The target is the tyrosine recombinase domain of XerC from Listeria innocua serovar 6a. Its binding site is a mostly helical surface that also takes in a little strand and several loops, mixing aromatic and aliphatic patches with acidic side chains.

Target sequence: RLPKFFYSEEMEALFQVVYEDNETLTLRDRVILEVLYGTGIRVSECAGIMLSDLDTSYQAILIRGKGNKERYVPFGAYAEDAITDYLSGRIELMTRFKKTHDSLLINHYGDPLTTRGIRYCLTKIISKASLTRKIHPHMLRHTFATDLLNNGADMRTVQELLGHASLSSTQIYTHVTKEHLKSTYM

The starting binder is a 68-residue miniprotein with two helices: MTKIEIKYRVEYYKEFFKYVAIFLAGMPYAKENGLSDEVKKAIKREFVKADRKLARKMRRKAREELAQ

Co-folded model of the target and the binder:
Amino acid sequence: RLPKFFYSEEMEALFQVVYEDNETLTLRDRVILEVLYGTGIRVSECAGIMLSDLDTSYQAILIRGKGNKERYVPFGAYAEDAITDYLSGRIELMTRFKKTHDSLLINHYGDPLTTRGIRYCLTKIISKASLTRKIHPHMLRHTFATDLLNNGADMRTVQELLGHASLSSTQIYTHVTKEHLKSTYM
Amino acid sequence: MTKIEIKYRVEYYKEFFKYVAIFLAGMPYAKENGLSDEVKKAIKREFVKADRKLARKMRRKAREELAQ
């Protein structure tokens, strides 16, 4: 049975597709890939990101999950760069089609990109990368979860990132926070 | 983007997830224990510093390999 996550070569092929040029819809697809892989959020959560949910000063996104639960998920410098590169093209399309909504991700008419639209974009990226095995979009979440576990995250931390359960590993945070405050404010 | 640059993007993510795990362990704890907004901001700032340093390191490694 094949693994439910991407191999490194497959991730490299996906990144090559979304970095092939700087056209607006390529930049949008770049944002989709960098965000989904780097944060592990659901496709539906990604579709719902509003510009006001982004805190670029702190590299965090407010994600609204099941049951009105909100959580901040961090994103990396590459996702930040991708978002920054995309926003000027987003503004141009929104202005051209006289759209005024706050959704981060848009289609080529400037309307909010739906969950189904993101799945279609991912399918096209996978096809362009010439990946031959059957690949489902949720595999990005599984790849992210696997990478977290391999880098020392416990299962409860992974579940919290994926929006499943309350965080149980607060002792790690307490030690890091106290030591971090000493270095930052001392 | 070159194949070398893409390689180091994947290497970046292998380390990045350690910082994500620390951030996600810490932010709910700070909220539940009534830590000040300044403590929460400090956690966010230190995440950003560590991540940007990592990204610069990986970009440097890519440039060095490309120059060979």

Binder helix 1 runs from target Phe15 and Tyr19, past Tyr37 and Gly38, to Leu148 and Leu161. Helix 2 lies along target Tyr58 and Gln59, and both helices meet the target segment from Pro74 to Tyr78. None of these binders has been made or assayed, so all structures and outcomes are computed predictions. Each mutant is compared with the baseline, the best design up to that point.

Glu46Gln, in binder helix 2, leaves predicted binding unchanged. Neither the acid nor the amide keeps a lasting contact with the target, so removing the charge presumably disturbs little. The starting design remains the baseline.

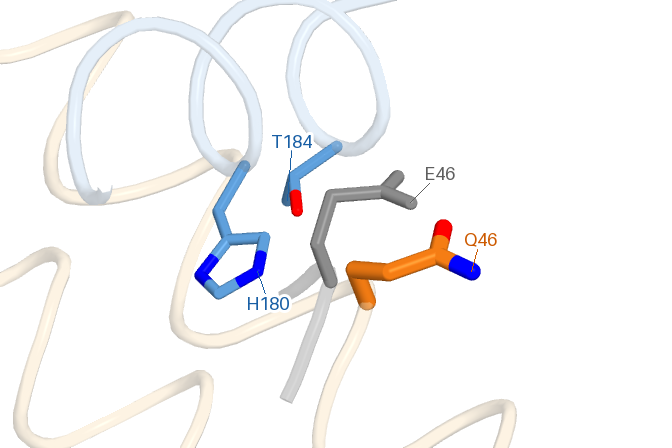
Glu46Gln is shown with the old side chain in gray, the new one in orange, and target His180 and Thr184 in blue. These views use one predicted model apiece and draw its polar contacts as dashes; the description keeps to bonds found in a majority of the models.

Phe23Ser, in helix 1, comes out level in the prediction and is not kept. The phenylalanine rests against target Pro74, whereas the small serine only grazes target Tyr185. Elsewhere, binder Lys41 leaves target Tyr58, while binder Pro28, Ile43 and Glu46 pick up target Tyr173, Leu181 and Tyr185, respectively. These gains may offset the loss of the ring.

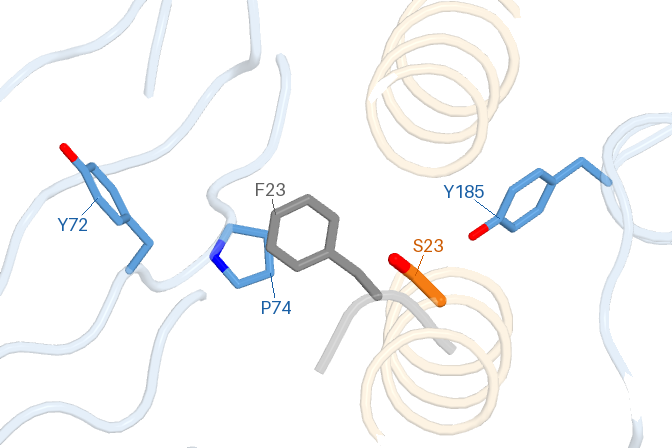
Phe23Ser is shown with target Tyr72, Pro74 and Tyr185.

With Phe17Tyr, also in helix 1, predicted binding is about the same. Phenylalanine sits among target Tyr37, Gly38, Phe144, Asp147 and Leu148. Tyrosine, with its added hydroxyl, hydrogen-bonds to the backbone of target Tyr37 and touches target Phe6 and Gly38. The binder shifts, and its Lys18 and Ala21 lose target Asn151 and Ala153. This looks like an even trade of packing for a polar bond, and Phe17 stays.

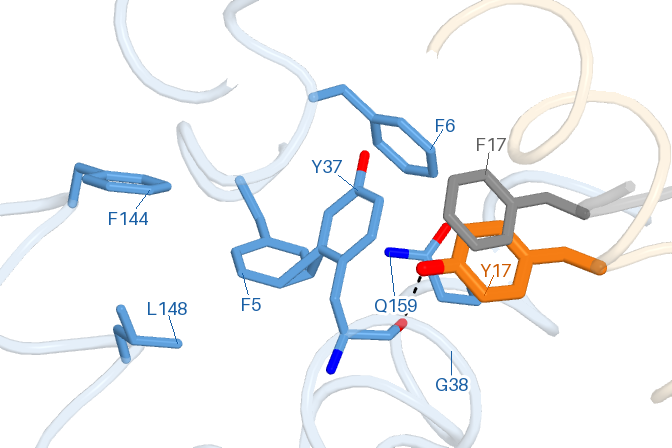
Phe17Tyr is shown with target residues including Phe6, Tyr37, Gly38, Phe144 and Leu148.

Asn33Lys comes out ahead in the prediction. This helix 1 position has no persistent contact with the target before or after, and the one gain is indirect, between binder Phe47 and target Phe75. The contacts do not readily explain the result, although lysine generally suits a helix better than asparagine does. This mutant becomes the baseline.

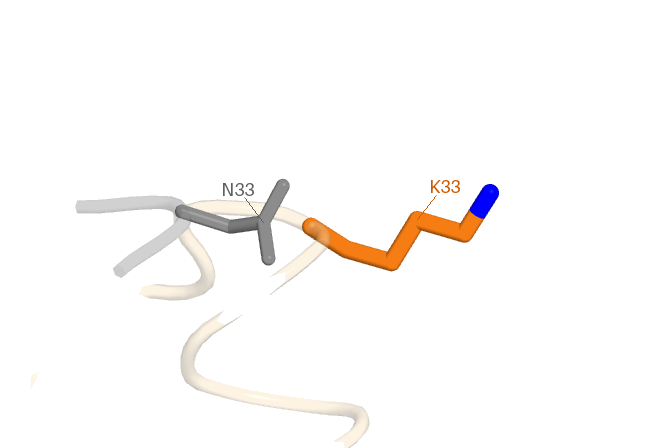
Asn33Lys is shown with no target residue near enough to draw.

Val48Leu, in helix 2, is expected to be a weaker binder. Valine fits against target Tyr58 and Gln59, but leucine keeps only Gln59. Binder Phe16 also loses target Gly38, and the salt bridge from binder Arg52 to target Glu80 breaks. The longer side chain probably fits this spot less well, a reminder that more hydrophobic bulk need not mean more packing. Valine is retained.

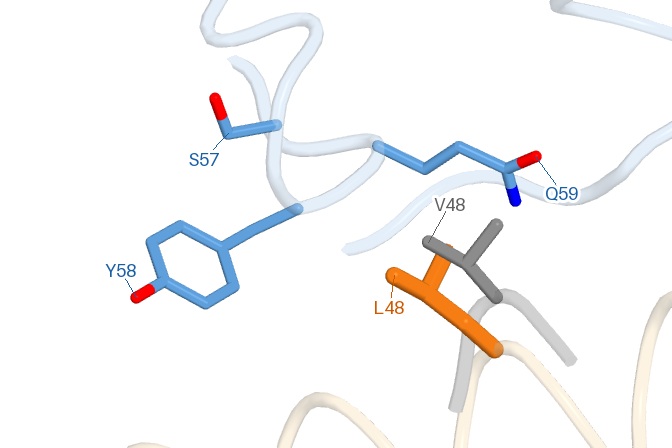
Val48Leu is shown with target Ser57, Tyr58 and Gln59.

Lys41Asn makes no appreciable difference to predicted binding. Both side chains reach from helix 2 to lie against target Tyr58, and asparagine adds a hydrogen bond to it. Such a bond replaces bonds to water, which may be why it brings no net benefit. The baseline keeps lysine.

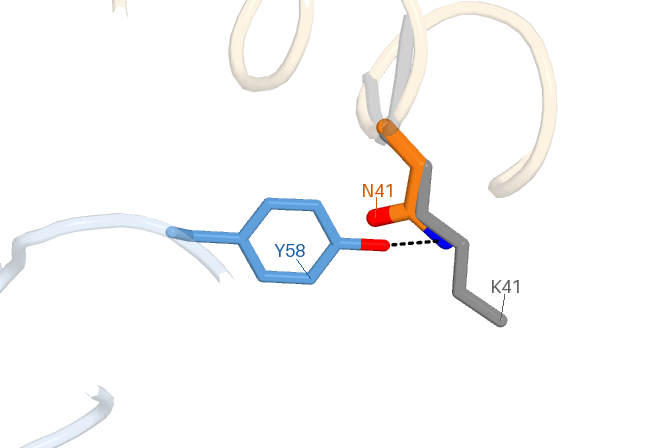
Lys41Asn is shown beside target Tyr58, with the old binder superimposed on the new pose.

Arg9Pro, in helix 1, ties with the baseline in the prediction and is set aside. Arginine lies against target Phe15, Tyr19 and Tyr78, hydrogen-bonds to that Tyr19 and forms a salt bridge with target Glu34. Proline keeps the aromatic neighbors but neither polar bond. The binder moves, losing some packing through its Met1, Phe16 and Val20, while its Tyr13 and Arg52 gain hydrogen bonds to the target backbone. Losses and gains apparently balance, even though proline tends to strain a helix.

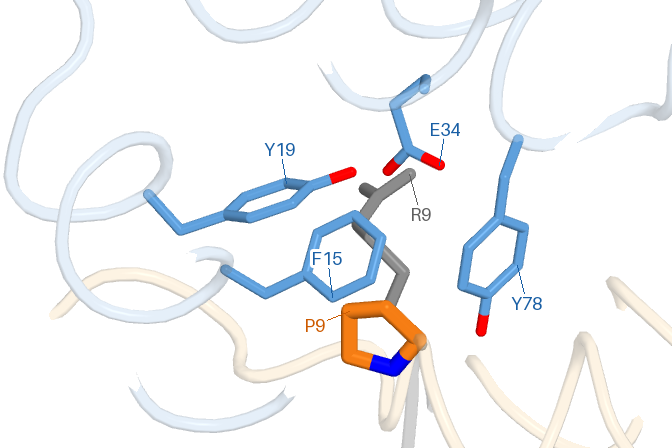
Arg9Pro is shown with target Phe15, Tyr19, Glu34 and Tyr78, with the old binder superimposed on the new pose.

Predicted binding is reduced by Asp51His, in helix 2. Aspartate touches target Gly76 and hydrogen-bonds to target Gln59 and the backbone of target Ala77. Histidine keeps the first two contacts but loses the backbone bond. As the binder shifts, its Phe16, Phe47 and Val48 lose contacts, while its Val20 and Pro28 gain others. A compact carboxylate is a good acceptor for a backbone NH, and the larger ring probably cannot reproduce that geometry. Aspartate stays.

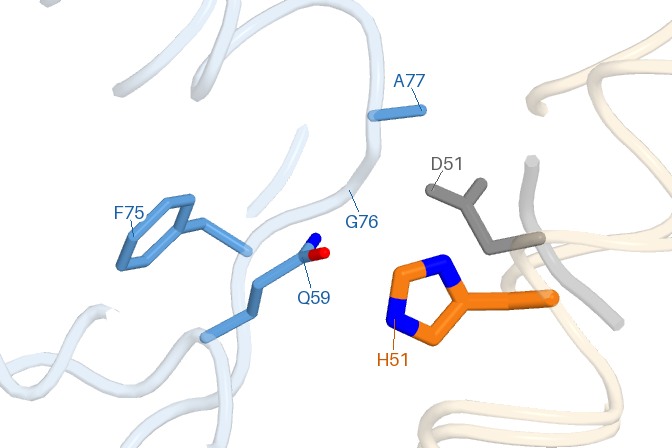
Asp51His is shown with target Gln59, Phe75, Gly76 and Ala77.

Arg9Leu comes out far ahead in the prediction. Leucine preserves the packing against target Phe15, Tyr19 and Tyr78 while giving up arginine's hydrogen bond and salt bridge. Binder Met1 gains a backbone-to-backbone hydrogen bond with target Tyr19, and binder Phe47 loses target Phe75. One reading is that leucine fits this aromatic patch more comfortably than arginine, without the cost to the helix that proline carries. Leu9 joins Lys33 in the baseline.

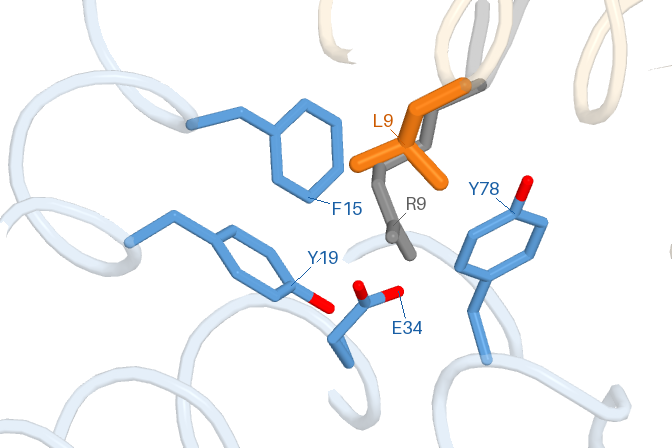
Arg9Leu is shown with target Phe15, Tyr19, Glu34 and Tyr78.

Phe47Val falls behind in the prediction and is dropped. The phenylalanine extends from helix 2 to target Pro74, whereas valine makes no sustained contact. Aromatic faces pack well against proline rings, and valine is probably too short to span the gap.

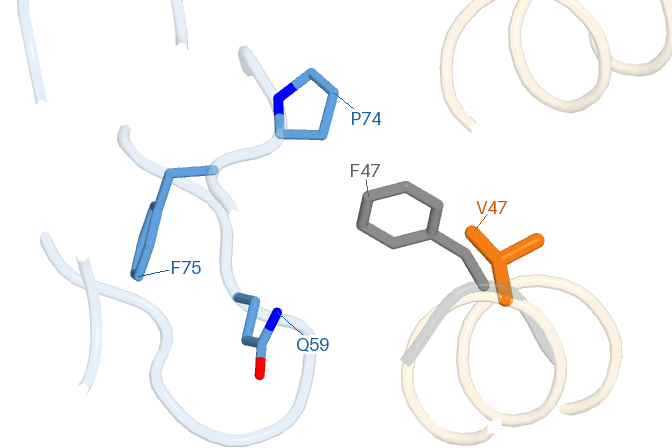
Phe47Val is shown with target Gln59, Pro74 and Phe75.

Ile22Gln, in helix 1, is expected to bind about as well as the baseline. Neither residue engages the target consistently, which fits the tolerance for a polar side chain in place of a hydrophobic one. Isoleucine remains.

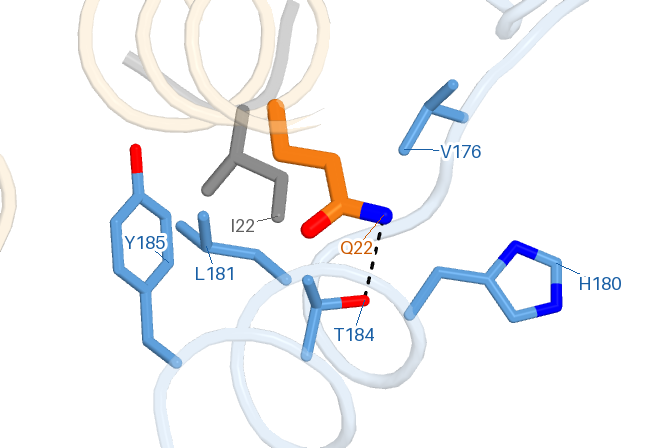
Ile22Gln is shown with target Val176, His180, Leu181, Thr184 and Tyr185.

For Lys7His, early in helix 1, predicted binding is unchanged. Lysine only brushes target Glu12, while histidine forms a hydrogen bond to it. As at binder position 41, competition from water may leave the new bond worth little. The replacement is not carried forward.

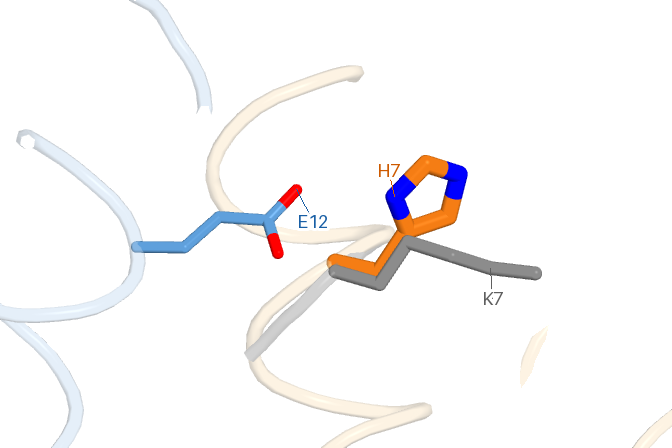
Lys7His is shown with target Glu12.

Pro28Lys improves predicted binding. Proline has no regular partner on the target, whereas lysine reaches target Asp154 and forms a salt bridge. The replacement also restores a backbone NH within helix 1, so the benefit could come from the charge pair, a more regular helix, or both. The baseline now carries Arg9Leu + Pro28Lys + Asn33Lys.

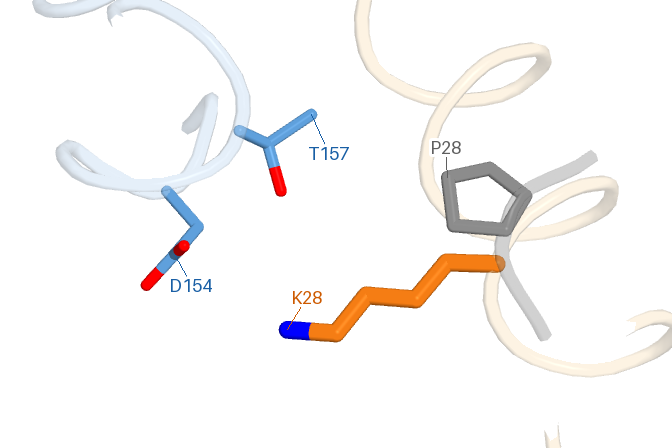
Pro28Lys is shown with target Asp154 and Thr157.

Leu9Lys comes out even in the prediction, so leucine stays. Lysine keeps the packing against target Phe15, Tyr19 and Tyr78 and restores the hydrogen bond to target Tyr19 and the salt bridge with target Glu34. Binder Ile6 and Tyr13 lose target Tyr19 and Gly38, respectively. Positive charge alone therefore seems not to be arginine's problem. Lysine's slender chain may fit among the rings where a broad guanidinium group is awkward, though the contacts do not settle this.

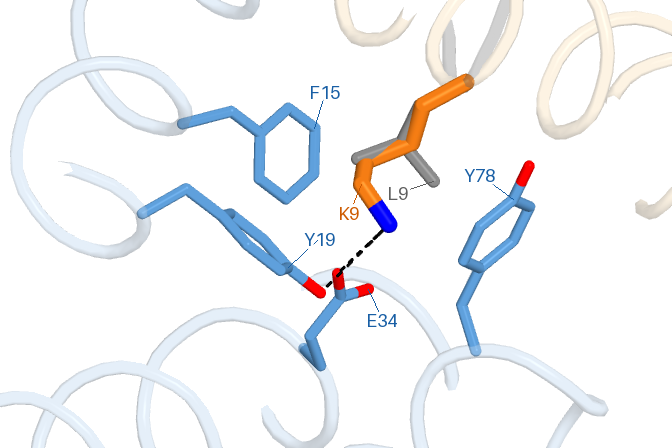
Leu9Lys is shown with target Phe15, Tyr19, Glu34 and Tyr78.

Phe17Tyr, made this time on the current baseline, again has no clear effect on predicted binding. Tyrosine hydrogen-bonds to the backbone of target Tyr37 and keeps target Phe144 and Asp147, but gives up the packing against target Tyr37 and Leu148. The trade appears neutral in both backgrounds, and phenylalanine is kept.

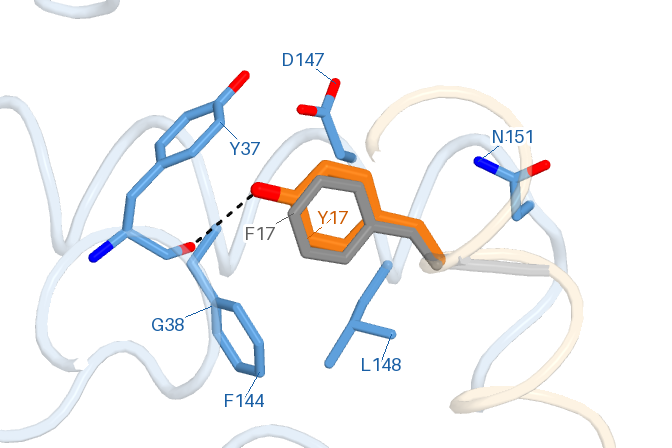
Phe17Tyr is shown with target Tyr37, Gly38, Phe144, Asp147, Leu148 and Asn151.

Phe16Ile, in helix 1, is expected to be neither a stronger nor a weaker binder and is not adopted. Phenylalanine covers target Gly38, Phe75 and Gly76, while isoleucine holds no stable contact. The binder settles differently, with its Phe17, Val20 and Phe23 gaining target Gly38, Pro74 and Tyr72, respectively. It also loses its Met1 backbone bond, its Lys28 salt bridge and the contact of its Leu24 with target Thr157. The new packing may compensate, which suggests that none of the lost contacts is indispensable.

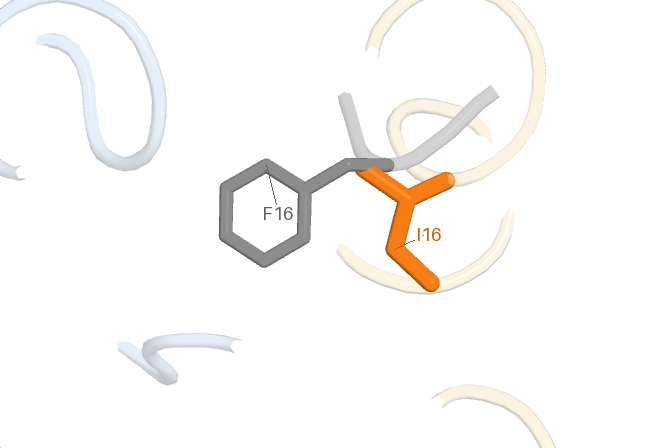
Phe16Ile is shown with the old binder superimposed on the new pose and no target residue near enough to draw.

The best design of the series is Arg9Leu + Pro28Lys + Asn33Lys. It is expected to be a far stronger binder than the starting design, and its interface is modelled with confidence.

Final sequence: MTKIEIKYLVEYYKEFFKYVAIFLAGMKYAKEKGLSDEVKKAIKREFVKADRKLARKMRRKAREELAQ

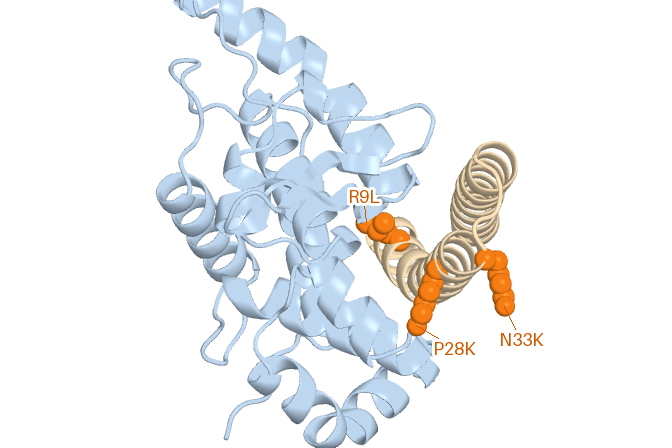
The whole final complex is shown with the target in pale blue, the binder in pale orange, and the side chains that differ from the start as orange spheres.

Against this target, the predictions favor a largely hydrophobic face on binder helix 1. At position 9, facing target Phe15, Tyr19 and Tyr78, they prefer leucine or lysine to arginine or proline. Position 17 accepts either phenylalanine or tyrosine, and the rings at 16 and 23 can each be replaced when contacts form elsewhere. Binder Ile6, Val10, Tyr12, Tyr13 and Leu24 also line the interface, but their preferences are untested. Lysine is favored over proline at 28, near target Asp154, and over asparagine at 33, away from the interface.

On helix 2, the predictions favor a close match of size and shape: an aromatic ring at 47 for target Pro74, a compact valine at 48 for target Tyr58 and Gln59, and aspartate at 51 for target Gln59 and the Ala77 backbone. The replacements to avoid are valine at 47, leucine at 48 and histidine at 51. Little is expected from adding a lone hydrogen bond at 7 or 41, or from placing glutamine at 22 or 46.